Editing a minibinder against a Merdimmobilis hominis metallophosphoesterase

The target is a metallophosphoesterase from Merdimmobilis hominis.

Target sequence: MIYITGDMHGDFSRFHDVKKAHIKKGDTLIICGDFGFLWEGSKKEEATLKKIGKLPYQVLFVDGSHENHKLLLSYPETDFAGDRARNLSGSLYLLRRGGIYTIEEKTIFAFGGGVSTDENASRNNEDYLLPSAEEIERASHLLAEHGDKVDFIVTHDAPVRLQRSVDLEDADHLDHLHTFLEEVSKTITFKQWYCGKYHLNRKIPPRYHMLFTDVVKVE

Starting binder sequence: MSKIIKSLLEEYEEAKELYKKALKKSEESGSTNEEEKEYQKQLADYLATLKRIIELEIKAENQ

Co-folded model of the target and the binder:
Amino acid sequence: MIYITGDMHGDFSRFHDVKKAHIKKGDTLIICGDFGFLWEGSKKEEATLKKIGKLPYQVLFVDGSHENHKLLLSYPETDFAGDRARNLSGSLYLLRRGGIYTIEEKTIFAFGGGVSTDENASRNNEDYLLPSAEEIERASHLLAEHGDKVDFIVTHDAPVRLQRSVDLEDADHLDHLHTFLEEVSKTITFKQWYCGKYHLNRKIPPRYHMLFTDVVKVE
Amino acid sequence: MSKIIKSLLEEYEEAKELYKKALKKSEESGSTNEEEKEYQKQLADYLATLKRIIELEIKAENQ
Repeated sequence: MIYITGDMHGDFSRFHDVKKAHIKKGDTLIICGDFGFLWEGSKKEEATLKKIGKLPYQVLFVDGSHENHKLLLSYPETDFAGDRARNLSGSLYLLRRGGIYTIEEKTIFAFGGGVSTDENASRNNEDYLLPSAEEIERASHLLAEHGDKVDFIVTHDAPVRLQRSVDLEDADHLDHLHTFLEEVSKTITFKQWYCGKYHLNRKIPPRYHMLFTDVVKVE
Repeated sequence: MSKIIKSLLEEYEEAKELYKKALKKSEESGSTNEEEKEYQKQLADYLATLKRIIELEIKAENQ
């Protein structure tokens, strides 16, 4: 089974909520950015990452704005589920922007990143919040190789249509990540799109789900 | 009609059918709880958003 949740902001108690959702050994949890367990690179943080990596299910995340991107990118890349991912510890992986992963016979397009409005956003990450042209081009090419079709999409930030459909104070701040995600929403066939960032637990039919503290099972 | 506009229209029609179904359920039951009200509101807002995006795409293609 695959479960998805939103921003954790380094709060380990959120895994108690995951347990309450009846996640089992061998299942998968995907976190829609703002993972937030790696800020300073301290021994305490490394011990926490190790605890997460020893959970009986695998933990995957896309990057958000509340991350130390330089430290995240220092972890080794490895083959994972048909694409590349960074292994932080055990079964804990950072999914790369534009990766397409096959998990339990479902294809998943992952694309992290996003500009934060939080004035306390992570240091050393300001240059990493928006995607590079290379990241966008690689993602677009890989989607085309998959026939412009995936089973579901996991991002941190949201396409323009979602931002405009909810009452968000910053919904009018458009950047090229929003433009790219909107292009994906227009051109790619998918069953469900899960995203974080906005601290909303809100289903937007027919195929979008904004997540924060809710833990949802992919059907 | 472009592939993009066709895709948006298909999503609009799907959301519209979900909205009609939700309204019919509320009418038949005679009540609407808070979860159902939020679902209906989100669909209505999304339909308005899609309609605006479709209009902008048609306008852009006619230029």

Nothing here is measured in a lab: the structures are computed, and every effect is judged from the predicted interface.

The first trial is L50T, in the binder's second helix, where Leu50 only grazes the target's Arg161. The variant ranks worse than the starting design, which remains the running best. It has no reliable pose against the target. So faint a contact hardly explains this, but threonine is smaller than leucine and less suited to a helix, so the cost may lie in the binder's own fold.

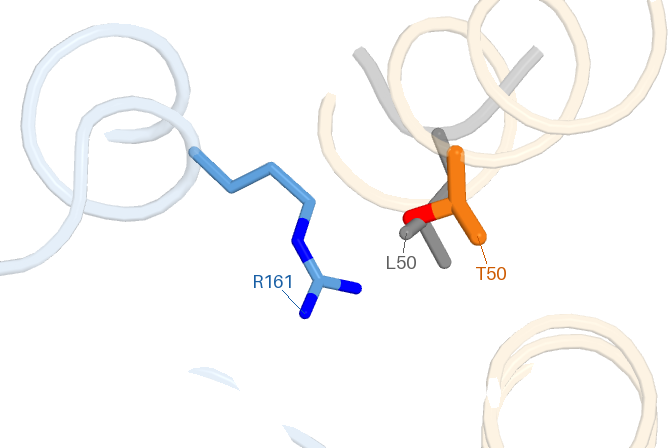
L50T beside the target's Arg161, with the old side chain in gray, the new one in orange and target residues in blue. In every panel, a dashed line is a polar contact in that particular model; the text goes by what most predictions agree on, which may be fewer bonds.

Next comes E11D, in the first helix, where the binder's Glu11 forms a salt bridge with the target's Arg161. This edit is predicted to diminish binding, and it is dropped. The binder can no longer be placed with confidence. Aspartate keeps the negative charge but is one carbon shorter, which suggests that reach matters here as well as charge.

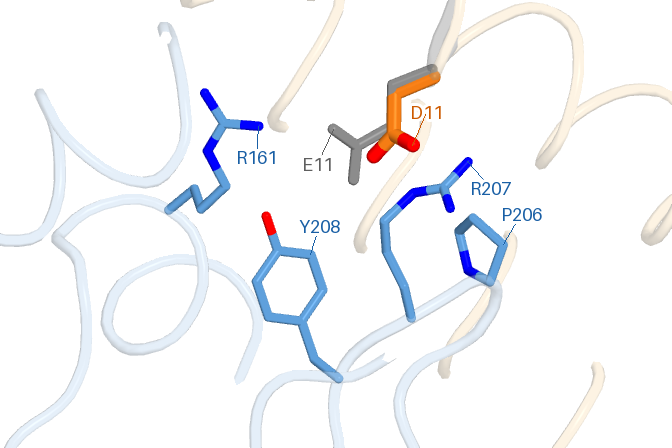
E11D laid onto the earlier pose, with the target's Arg161, Pro206, Arg207 and Tyr208.

L56G removes a side chain near the end of the second helix, where Leu56 has no lasting contact with the target. The design ranks about the same, and the running best is unchanged. Gly56 makes no lasting contact either, so in this pose there seems to be little at stake.

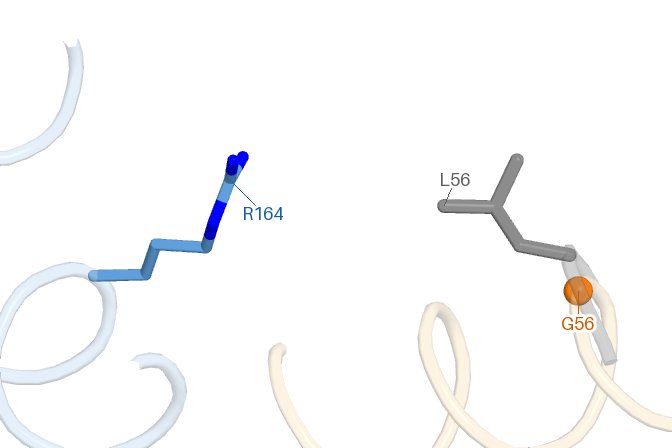
L56G near the target's Arg164.

The fourth trial pairs L50W with I53H. The binder's Leu50 brushes the target's Arg161, and Ile53 rests against the same arginine. The pair underperforms in silico and is set aside. No dependable pose emerges. Tryptophan may crowd the space, or the more polar histidine may be a poor substitute for isoleucine, but this trial cannot separate their effects.

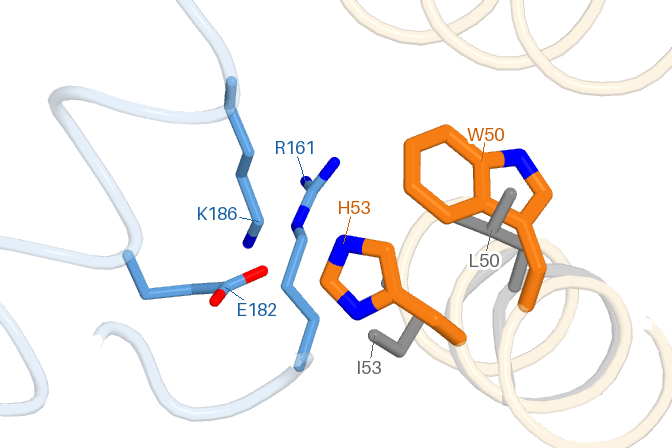
L50W and I53H laid onto the earlier pose, with the target's Arg161, Glu182 and Lys186.

I4F and E34P also arrive together. Ile4, early in the binder's first helix, lies against the target's Lys186 and Thr187, while Glu34, in the second helix, makes no regular contact. The modelled interaction gets stronger, and this design becomes the running best, carrying both edits forward.

The binder shifts on the target. Its Phe4 now lies against the target's Val160 and Glu182, and Pro34 stays clear of the interface. The binder's Ser7 gains a hydrogen bond to Arg161 and touches Lys186, and its Leu8 also meets Arg161. In exchange, the binder's Glu14 leaves Pro206, and its Glu38 and Gln42 both let go of Arg202. The phenyl ring may offer a broader nonpolar surface, and proline may steady the start of its helix, but neither edit can be credited alone.

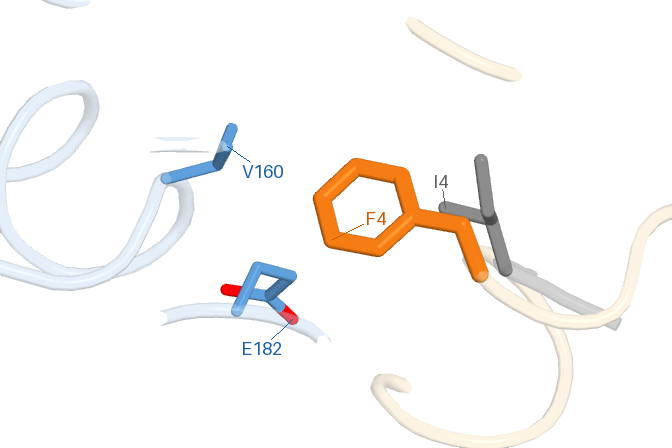
I4F with the target's Val160 and Glu182, the old binder laid onto the new pose.

L8Y replaces the binder leucine that now leans on the target's Arg161. The edit is predicted to destabilize the complex and is not kept. Tyr8 still touches Arg161 and adds a hydrogen bond to the target's Glu182. However, the binder's Phe4 trades Val160 and Glu182 for Lys186, and its Ile53 loses Leu168, though Glu14 returns to Pro206. The larger ring probably displaces packing that is worth more than the new hydrogen bond.

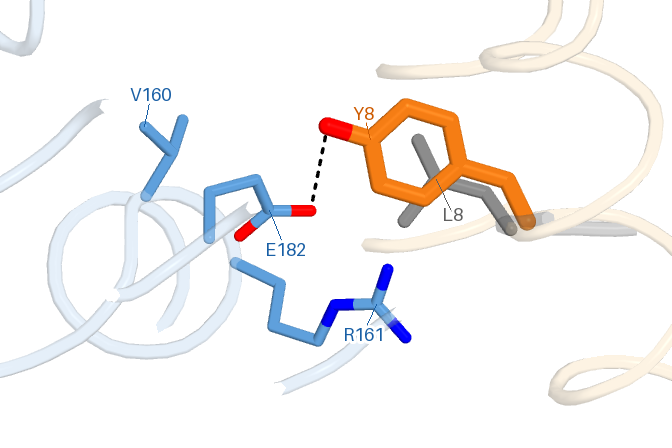
L8Y with the target's Val160, Arg161 and Glu182.

The seventh trial applies E11D to the shifted design. Here the binder's Glu11 lies along the target's Arg161 and forms salt bridges with both it and Arg207. The variant ranks far worse than the running best and is discarded. Again there is no trustworthy pose. A shorter side chain would struggle to reach both arginines, which may explain why the penalty is larger this time.

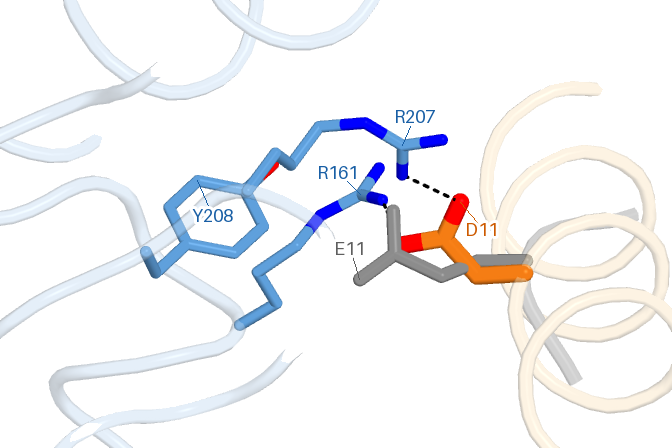
E11D with the target's Arg161, Arg207 and Tyr208.

I53W changes a second-helix residue that, since the shift, sits against the target's Arg164 and Leu168. The modelled interaction gets much weaker, so isoleucine stays. The variant finds no convincing placement. A compact aliphatic side chain suits a leucine and the carbon stem of an arginine, and tryptophan is probably too bulky for the gap. That would also fit the earlier result with a histidine ring here, although that edit had company.

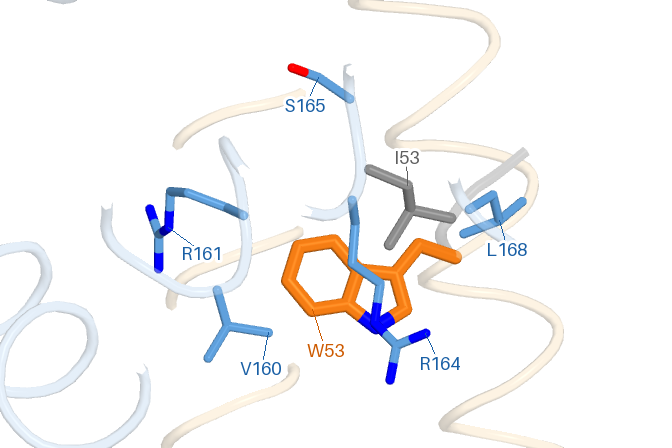
I53W with the target's Val160, Arg161, Arg164, Ser165 and Leu168.

L18T alters the first helix where the binder's Leu18 covers the target's Pro206. The edit is predicted to diminish binding sharply and is left behind. The pose becomes uncertain. Proline's ring is a nonpolar surface that leucine can shield from water, whereas threonine is shorter and partly polar, so it likely leaves that patch poorly covered.

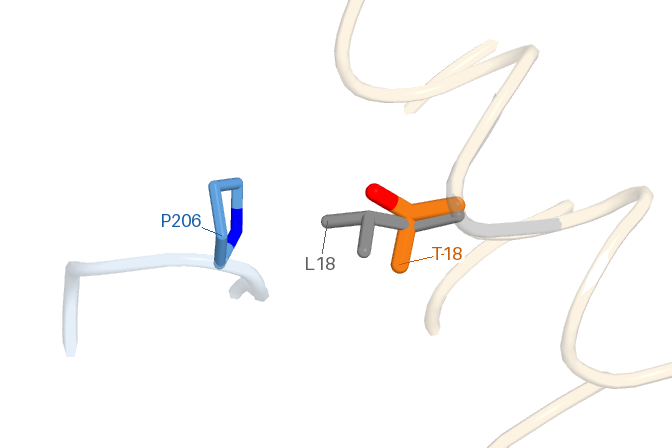
L18T laid onto the earlier pose, with the target's Pro206.

One helical turn back, E14D shortens the binder's Glu14, which forms a salt bridge with the target's Arg207. This design underperforms badly in silico, and glutamate is retained. No reliable arrangement of the complex is found. As at position 11, the likely lesson is that the negative charge needs glutamate's length to meet its arginine, though aspartate's weaker preference for helices could contribute.

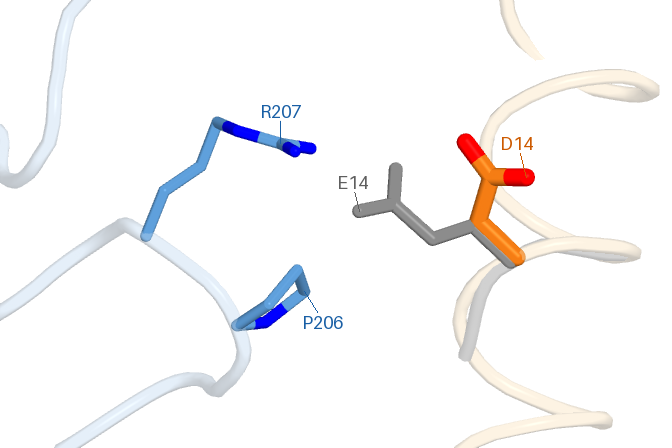
E14D laid onto the earlier pose, with the target's Pro206 and Arg207.

The eleventh trial combines E11Y and L56Y. The binder's Glu11 pairs with the target's Arg161 and Arg207, and Leu56, in the current pose, touches the target's Leu168. The combination ranks worse, and neither edit is kept. Its position on the target is unresolved. Tyrosine lacks the charge for a salt bridge, a plausible cost at position 11, but the extra bulk at position 56 could be responsible too.

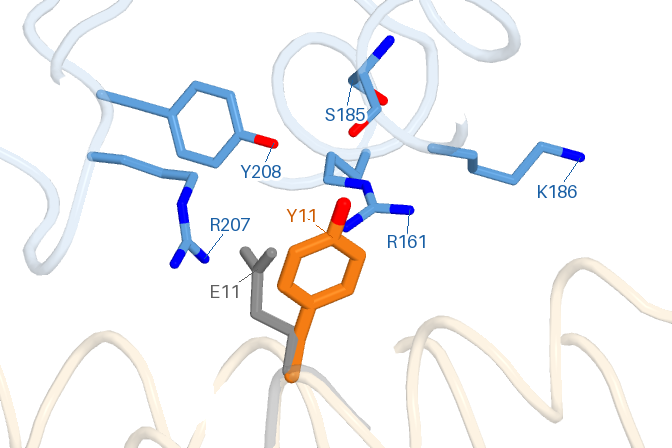
E11Y laid onto the earlier pose, with the target's Arg161, Ser185, Lys186, Arg207 and Tyr208.

Y46W swaps one aromatic residue for another in the middle of the second helix, where the binder's Tyr46 rests on the target's Ile204. The edit is predicted to boost binding greatly, and the running best now includes it. Trp46 rests on the same isoleucine, while the binder's Glu11 loses its salt bridge to Arg207. These contacts do not explain the gain. One possibility is that the broader indole ring fills the space between the target's helix and strand more completely.

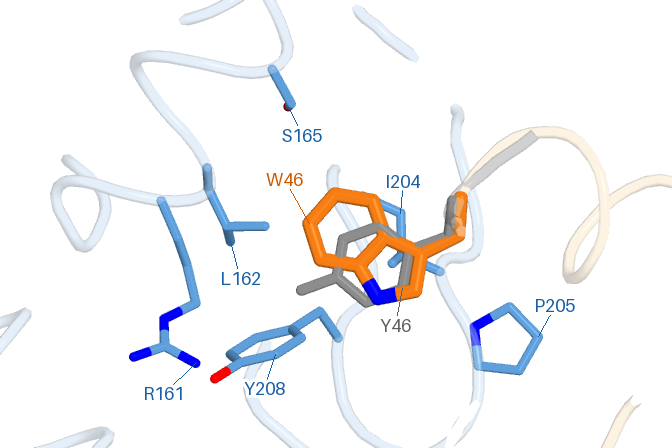
Y46W with the target's Arg161, Leu162, Ser165, Ile204, Pro205 and Tyr208.

E13D shortens a first-helix glutamate that has no persistent contact with the target. Predicted binding is essentially unchanged, and the running best keeps Glu13. Asp13 does not engage the target either. The same substitution is costly at the binder's positions 11 and 14, and the contrast suggests that those penalties come mainly from disturbed salt bridges.

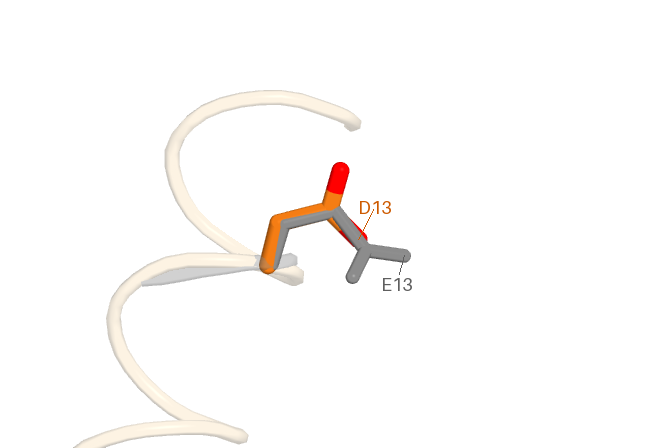
E13D, with no target residue close enough to be drawn.

A15V enlarges the binder's Ala15, another first-helix residue without a regular partner on the target. The edit is predicted to stabilize the complex and joins the running best. Val15 makes only glancing contact with the target's Pro205 and Pro206. Elsewhere, the binder's Glu11 recovers its salt bridge to Arg207, and its Trp46 gains contact with Arg161 and Leu162. A little more nonpolar volume beside the prolines may settle the binder so that other side chains fit better.

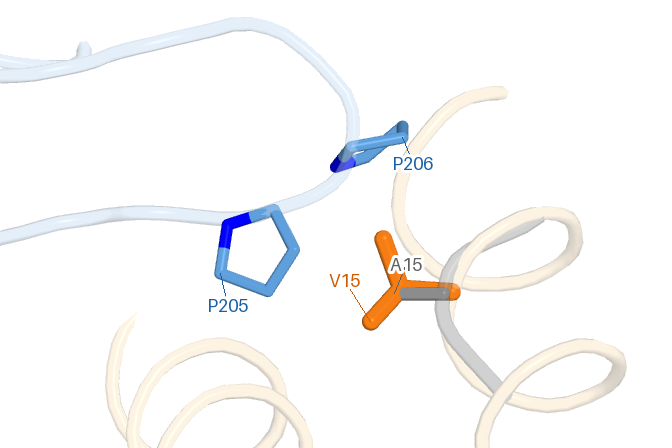
A15V with the target's Pro205 and Pro206.

Q42M replaces a second-helix glutamine that lies against the target's Pro205. The modelled interaction gets far weaker, and the edit is dropped. Met42 keeps the proline contact and also reaches the target's Lys203. The binder's Ile53 picks up Ser165, but its Trp46 loses Arg161. Methionine may nudge the helix and unsettle the tryptophan, or glutamine's polar tip may suit this spot better, though the contacts say little about why the drop is so large.

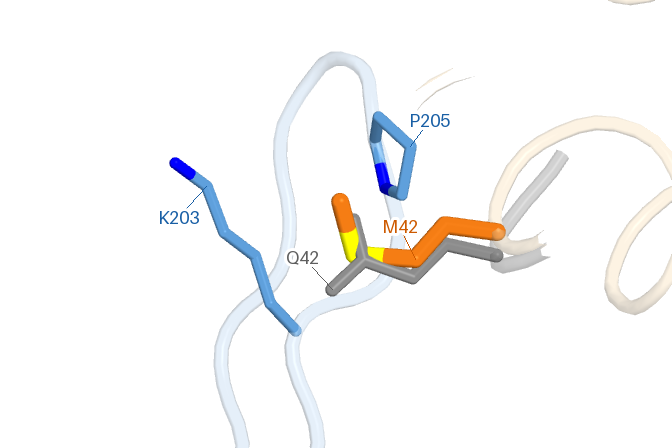
Q42M with the target's Lys203 and Pro205.

L43Y changes the neighboring binder residue, Leu43, which also sits on the target's Pro205. The variant underperforms in silico, so leucine is kept. Tyr43 still meets the proline, and the binder's Tyr39 gains contact with Lys203, but its Glu11 loses the salt bridge to Arg207. The larger ring may tilt the binder enough to disturb that pairing on the other helix.

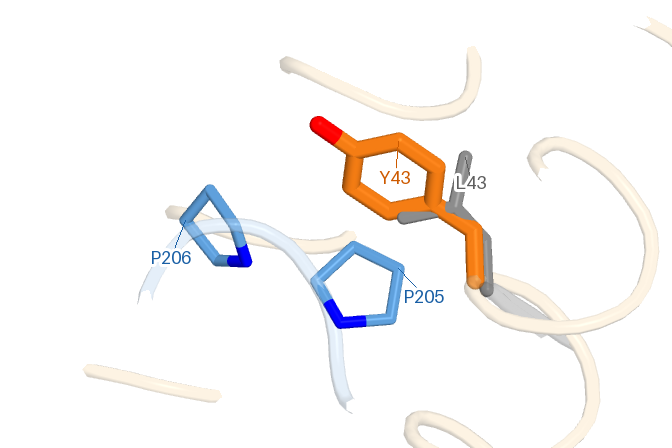
L43Y with the target's Pro205 and Pro206.

The best design overall carries I4F, A15V, E34P and Y46W. It ranks far better than the starting design, and its interface is predicted with confidence.

Final binder sequence: MSKFIKSLLEEYEEVKELYKKALKKSEESGSTNPEEKEYQKQLADWLATLKRIIELEIKAENQ

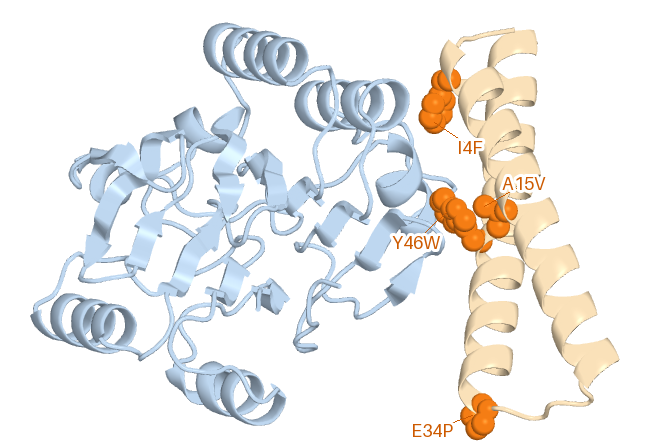
The whole final complex, with the target in pale blue, the binder in pale orange and the side chains that differ from the start as orange spheres.

For this target, the predictions favor a broad aromatic ring at binder position 46, where tryptophan lies against the target's Arg161, Leu162, Ser165 and Ile204. They favor glutamates at binder positions 11 and 14, the first reaching Arg161 and Arg207 and the second Arg207. Around the target's Pro205 and Pro206, they favor modest nonpolar side chains in the binder's Val15, Leu18 and Leu43, along with glutamine over methionine at position 42.

Along the target's helical side, the preferred binder residues are Leu8 against Arg161 and Ile53 against Arg164 and Leu168. The best model also has the binder's Phe4 on Val160 and Glu182, although that edit is only tested alongside E34P. The binder's Ser7 hydrogen bonds to Arg161 and its Glu57 pairs with Arg164, but neither is varied.

The predictions argue against shortening the glutamates at positions 11 and 14, putting threonine at 18 or 50, and placing large rings at 8, 43 or 53. An added contact is not enough on its own: the edits that fare well are those after which the whole interface appears to fit better.